Scientist: The target is a ParB/Sulfiredoxin domain-containing protein from Thermofilaceae: MCMNDLKVTLVDISSIKPHEMYMEDHVRLILEDLKSREVLVKPVVVEREKLVLLDGHHRFEAFRRLRLKVIPAVLVDYWDPRIVVKSWRNGVEFDKREVLRRAVKGELFPPKTTRHVFVDGGVERHISEVVPVVNVSLSRLAAVKWVEVR

The starting minibinder is: QNLSLTHDEKEEIAFGAWLYLEKGHKNIDEFKKKVEEKFGKFPFSKDLIEFFKKVDKAFKKGEDALRRFAAQFVN

Co-folded model of the target and the binder:
């Protein structure tokens, strides 16, 4: 499967389930970058069955704080054997089912518990390194109107 | 010795540099010494030296440039 086959989709932020807690100072850096640059450079990575967030927890939280309704995402088949989740602490393979269970139940891991990698041809890359640059305008994303009912 | 910086190590270094500049420090050399101490059980790899050059270049351009540089490594 070629990296150029990854499609970027706008996903309802309220439907996405994080699996890991974020770090406040990292969210602040991302917020400042988003406010200054006014684009999202790279999409988040979400598994397509349950909409569990695999990568981009700080970008996801920043979007929530900006009250954006949708986020550019790559939807992946989590059971693709090229996607591997590893423990941050000891580098051994982590259980994908535990990631999904934690996210669905809202029992988030501490920050820096998991890292998702893509392994192709024996070469391992962090999953954020295999998604396309999209440079999506925040003003375009914000054009989705919120209608308040009185 | 063909060790490459991981994505997470790049994040730690670049984010740390941004925090250092944001806190008002104008000379990155003290930050560089702290990184060298953390990784300094071995001679610095070529990859670490080259990454430091990129961090230093962004630091000299200012907080906005360093923030944009660091943001690419924060997930």
């Amino acid at each position: 499967m070629c990296m150029n086959d990854l499609k970027v989709t706008l996903v309802d932020i309220s439907s996405i389930k994080p699996h890991e807690m974020y770090m406040e100072d990292h969210v602040r850096l991302i917020l400042e970058d988003l406010k200054s640059r006014e684009v999202l450079v790279k999409p988040v990575v979400v598994e397509r069955e349950k909409l569990v967030l695999l990568d981009g927890h700080h970008r996801f939280e920043a979007f929530r704080r900006l009250r954006l309704k949708v986020i550019p995402a790559v939807l992946v088949d989590y059971w693709d054997p090229r996607i591997v989740v590893k423990s941050w602490r000891n580098g051994v393979e982590f259980d994908k089912r535990e990631v999904l269970r934690r996210a669905v139940k809202g029992e988030l891991f501490p920050p820096k518990t998991t890292r998702h990698v893509f392994v192709d041809g024996g070469v391992e890359r962090h999953i954020s390194e295999v998604v396309p640059v999209v440079n999506v305008s925040l003003s375009r994303l914000a054009a989705v109107k919120w209608v308040e009912v009185r | 010795q063909n060790l490459s910086l991981t994505h997470d190590e790049k994040e730690e270094i670049a984010f740390g540099a941004w925090l250092y500049l944001e806190k008002g420090h104008k000379n990155i050399d003290e930050f560089k010494k702290k990184v060298e101490e953390k990784f300094g059980k071995f001679p610095f790899s070529k990859d670490l030296i080259e990454f430091f050059k990129k961090v230093d270049k962004a630091f000299k351009k200012g907080e906005d440039a360093l923030r944009r540089f660091a943001a690419q490594f924060v997930n």

Colleague: All structures and binding effects here are predicted from modelled interfaces, not measured.

Scientist: How do the binder substitutions H7T, W18D and E22W alter recognition of the target?

Colleague: Predicted recognition worsens sharply. Originally, in the binder's first helix, H7 hydrogen-bonds to target S128, W18 rests against target R28 and L29, and E22 forms a salt bridge with that arginine. The mutant cannot be placed reliably, perhaps because those side chains anchored it.

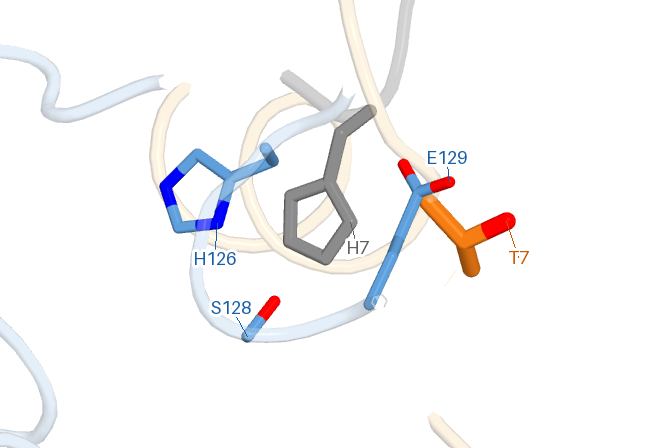
Binder H7T is shown near target H126, S128 and E129, with the old side chain gray, the new orange and target residues blue. In every panel, a dashed line is a polar contact in that particular model; the discussion ignores those that don't recur across predictions.

Scientist: Do H7N, A71I and V74L make a better or worse binder?

Colleague: A far worse one, as modelled. Binder A71 originally touches target D33, while V74 nestles against target H26, I30 and H58. Larger side chains may crowd this patch, but no dependable pose emerges to confirm it.

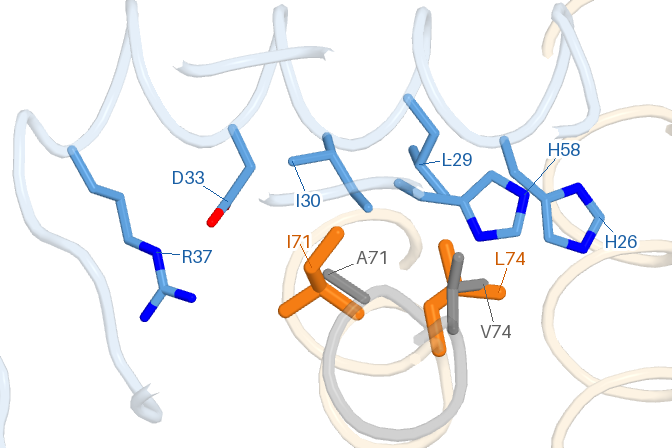
Binder V74L and A71I appear with target H26, I30, D33 and H58.

Scientist: Are R68Y and V74R deleterious to binding?

Colleague: Yes, severely, in the prediction, and the binding geometry becomes uncertain. Removing binder R68 should ease repulsion from target R37, but arginine at 74 puts a long, charged group where a compact hydrophobic one fitted.

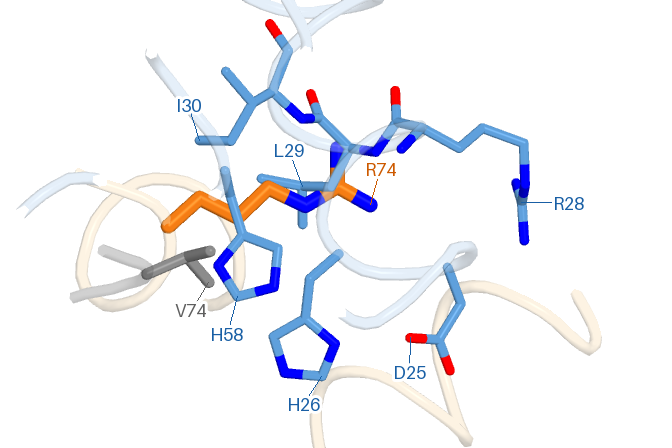
Binder V74R is overlaid on the earlier pose near target H26, I30 and H58.

Scientist: Assume F15G and N75L are introduced. Is binding predicted to drop?

Colleague: Yes, steeply. Binder F15 covers target D25, H26 and L29, whereas glycine only grazes L29 and may also loosen the helix. Binder L75 keeps a backbone hydrogen bond to target H58 and adds backbone bonding to R59, but loses the hydrogen bond to S128.

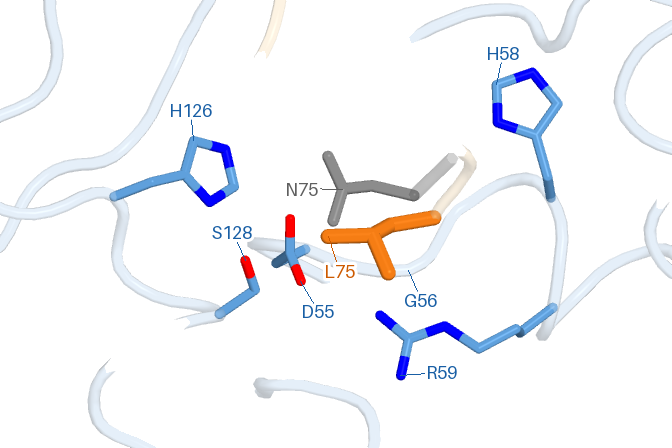
Binder N75L appears with target D55, H58, R59 and S128.

Scientist: What do E11L, E22I and R68E do to recognition?

Colleague: It is predicted to worsen greatly, with no trustworthy pose. The hydrophobic replacements cannot reproduce binder E11's hydrogen bond to target H26 or E22's salt bridge to target R28. Any attraction between binder E68 and target R37 apparently fails to compensate.

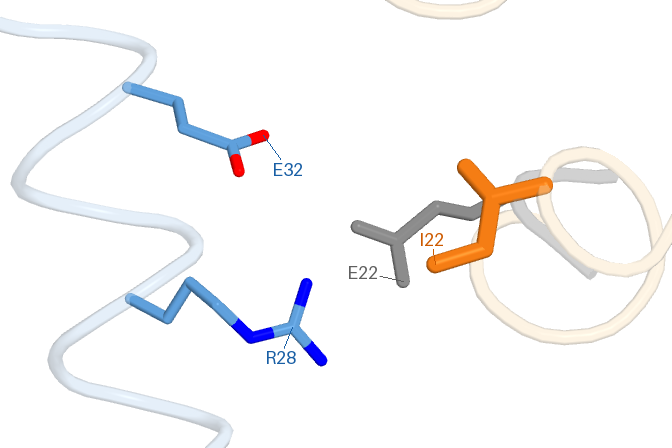
Binder E22I is overlaid on the earlier pose beside target R28 and E32.

Scientist: Is the binder better or worse with H7T, V74M and N75L?

Colleague: Much worse, by prediction. Binder positions 7 and 75 both lose hydrogen bonds to target S128. Binder M74 keeps touching target H26 but trades I30 and H58 for L29, suggesting that the tail sits less snugly.

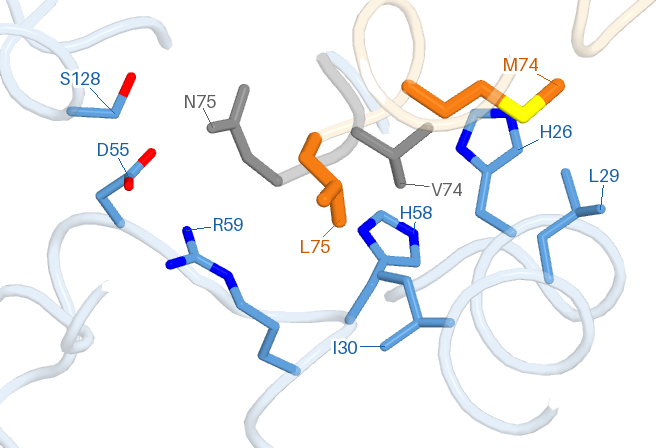
Binder N75L and V74M appear with target H26, L29, H58 and S128.

Scientist: Do E11P and W18F harm binding?

Colleague: Yes, the predicted harm is large. Proline cannot supply binder E11's hydrogen bond to target H26 and may distort the helix, while phenylalanine offers target R28 and L29 less surface than tryptophan. Without a reliable pose, both explanations remain inferences.

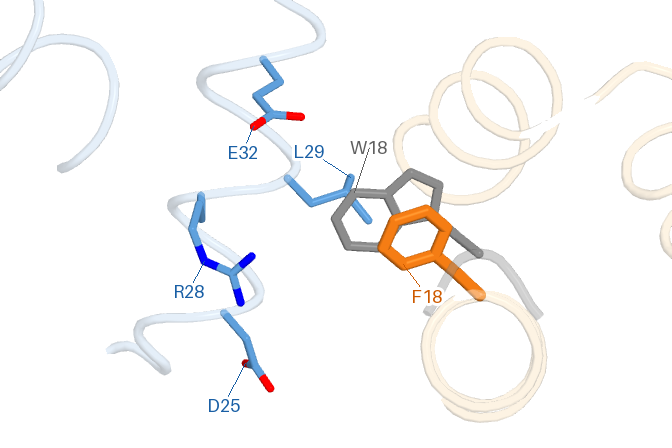
Binder W18F appears with target D25, R28, L29 and E32.

Scientist: With N27D, K32F and I49K, is binding expected to fall?

Colleague: No, it is expected to stay about level. None of these binder positions steadily touches the target before or after, although binder R67 loses its salt bridge to target D33. The starting design remains the running best.

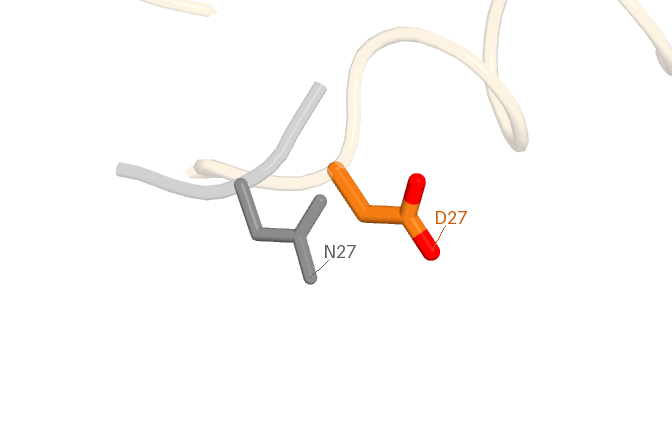
Binder N27D is shown, with no target residue close enough to draw.

Scientist: How do D8E and F15V affect recognition?

Colleague: Predicted recognition improves. Binder E8 gives up aspartate's hydrogen bond to target W88 but still lies against it, and its extra length plausibly lets it reach target R115 and hydrogen-bond to H126. Binder V15 retains contact with target H26 and L29, and binder E12 gains a salt bridge to target K112. Either substitution could be responsible; both enter the running best.

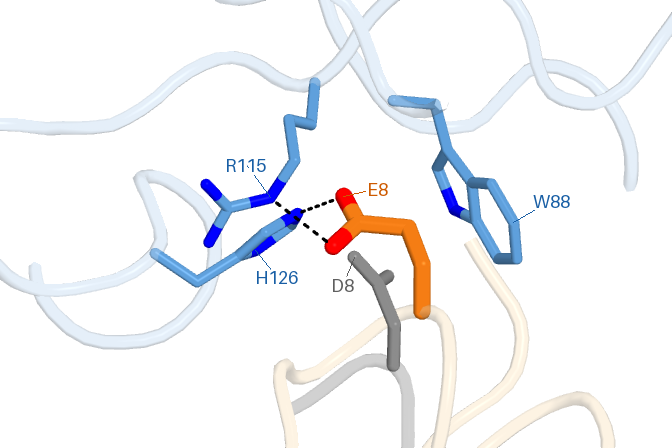
Binder D8E appears with target W88, R115 and H126.

Scientist: Do W18M, E22A and A71V make that design better or worse?

Colleague: Worse, as computed. Binder W18 spans target R28, L29 and E32, but methionine keeps only L29, and alanine at 22 forfeits the salt bridge to target R28. Binder V71 adds contact with target L29 and I30, seemingly too little to compensate.

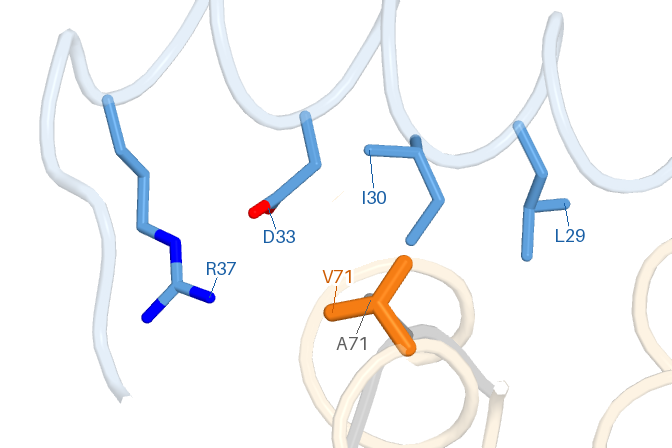
Binder A71V appears with target L29, I30, D33 and R37.

Scientist: Are E12L, R68E and A71L deleterious?

Colleague: Yes, predicted binding suffers heavily. Binder L12 touches target M23 and W88 but cannot pair with target K112, which turns to binder E11. Binder E68 only brushes target D33 and R37, so the charge reversal earns no salt bridge. Binder L71 adds contact with target L29.

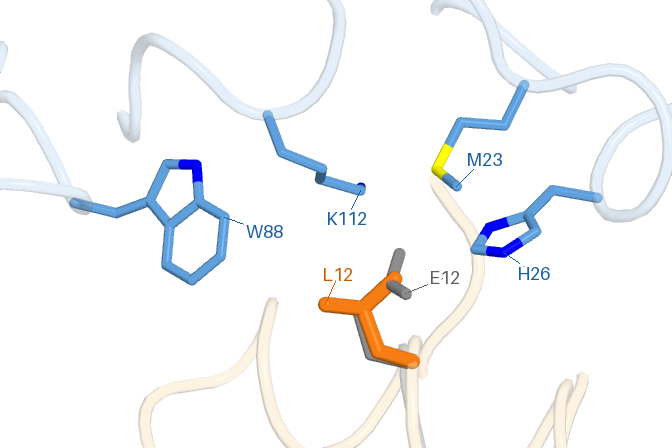
Binder E12L appears with target M23, H26, W88 and K112.

Scientist: Suppose E11N, R67K and R68W go in. Does predicted binding drop?

Colleague: Yes, a long way, and the mutant has no convincing placement. Binder R67 lies along target L29 and E32, pairs with D33 and hydrogen-bonds to S36. Lysine keeps the charge but may not sustain that network. The changes facing target H26 and R37 could also contribute.

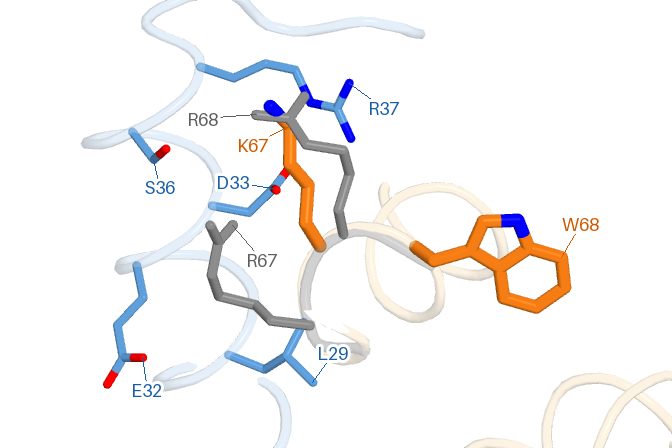
Binder R67K and R68W are overlaid on the earlier pose near target D33, S36 and R37.

Scientist: How does recognition respond to E22W, F39M and A71Q?

Colleague: It worsens in the prediction. Binder W22 leans on target R28 without glutamate's complementary charge, a plausible cost. Binder Q71 touches target D33 as alanine does, and position 39 has no steady target contact either way.

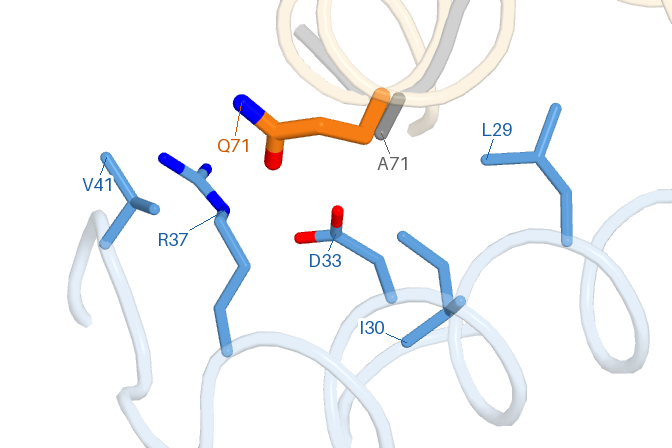
Binder A71Q appears with target L29, I30, D33 and R37.

Scientist: Do E9M and E22Q give a better or worse binder?

Colleague: Neither; predicted binding is comparable, so the running best stands. Binder position 9 has no lasting target contact in either form. Binder Q22 replaces the salt bridge to target R28 with a hydrogen bond, suggesting that a neutral polar partner can suffice.

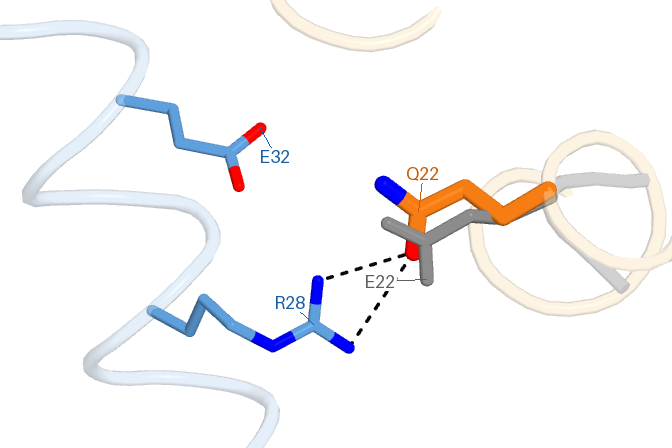
Binder E22Q appears with target R28 and E32.

Scientist: Are E8D, E22L and A71M detrimental?

Colleague: Yes, modelled binding weakens. The shorter binder D8 loses the hydrogen bond to target H126, and L22 scarcely meets target R28. Binder M71 adds contact with target L29 and I30, but binder V74 loses touch with target H58.

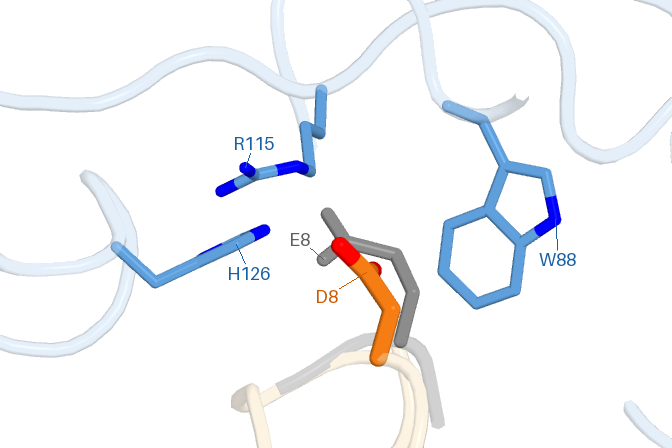
Binder E8D appears with target W88, R115 and H126.

Scientist: If E9R and V74M are introduced, is binding predicted to decline?

Colleague: Yes, it is. Binder position 9 still has no steady target partner. Binder M74 gains target H26, L29 and a backbone hydrogen bond to R59, but leaves H58, with which binder N75 also loses its backbone bonding. Methionine may be displacing the tail.

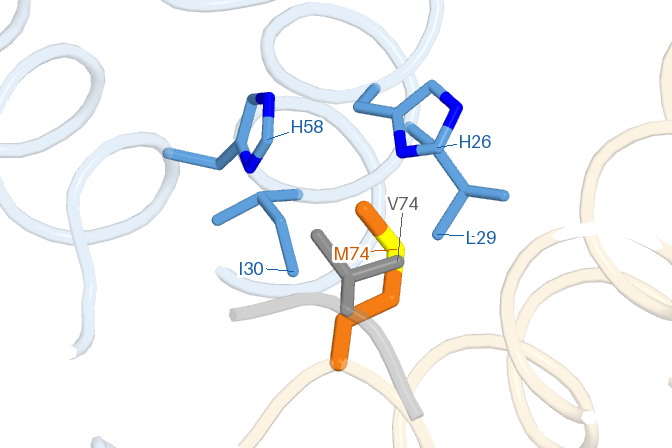
Binder V74M appears with target H26, L29, I30 and H58.

Scientist: How do H7K, E11A and G40K alter recognition?

Colleague: Recognition is predicted to improve, and all three are kept. Binder K7 stays against target H126 and restores a hydrogen bond to S128, despite the nearby positive charge of target R59. Binder A11 surrenders the hydrogen bond to target H26, while binder V74 regains contact with that histidine. Position 40 has no steady target contact. No substitution can be credited alone.

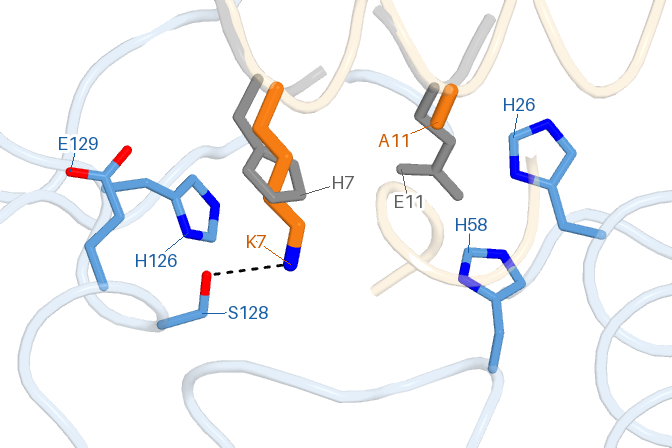
Binder H7K and E11A appear with target H26, H126 and S128.

Scientist: Which design is best overall?

Colleague: The predictions favor the one carrying H7K, D8E, E11A, F15V and G40K: QNLSLTKEEKAEIAVGAWLYLEKGHKNIDEFKKKVEEKFKKFPFSKDLIEFFKKVDKAFKKGEDALRRFAAQFVN

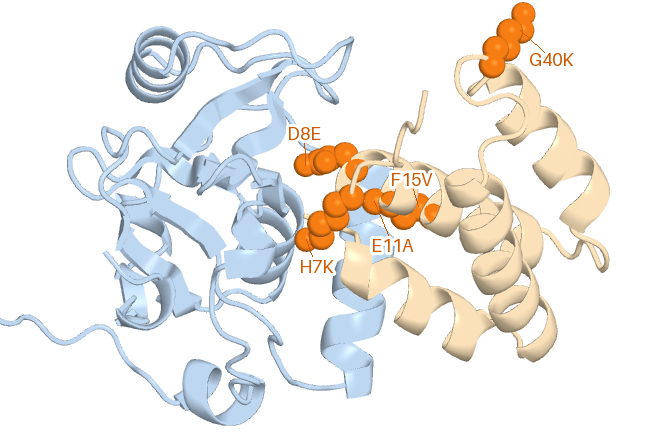
The final complex shows the target in pale blue and the binder in pale orange, with side chains changed from the start as orange spheres.

Scientist: What does this target want from a binder?

Colleague: The predictions favor a hydrophobic center with polar partners around it. Binder V15 and W18 cover the target helix around L29, and compact V74 fits against target H26, I30 and H58, beside binder N75's backbone bond to H58. Around these, they favor lysine at binder 7 for target S128, glutamate at 8 for target R115 and H126, glutamate at 12 for target K112, glutamate or glutamine at 22 for target R28, and arginine at 67 for target D33.

They disfavor larger residues at binder 71 and 74, nonpolar ones at 12 and 22, replacing W18, and glycine or proline at interface positions in the first helix. Every mutant combines substitutions, so these individual preferences remain inferences.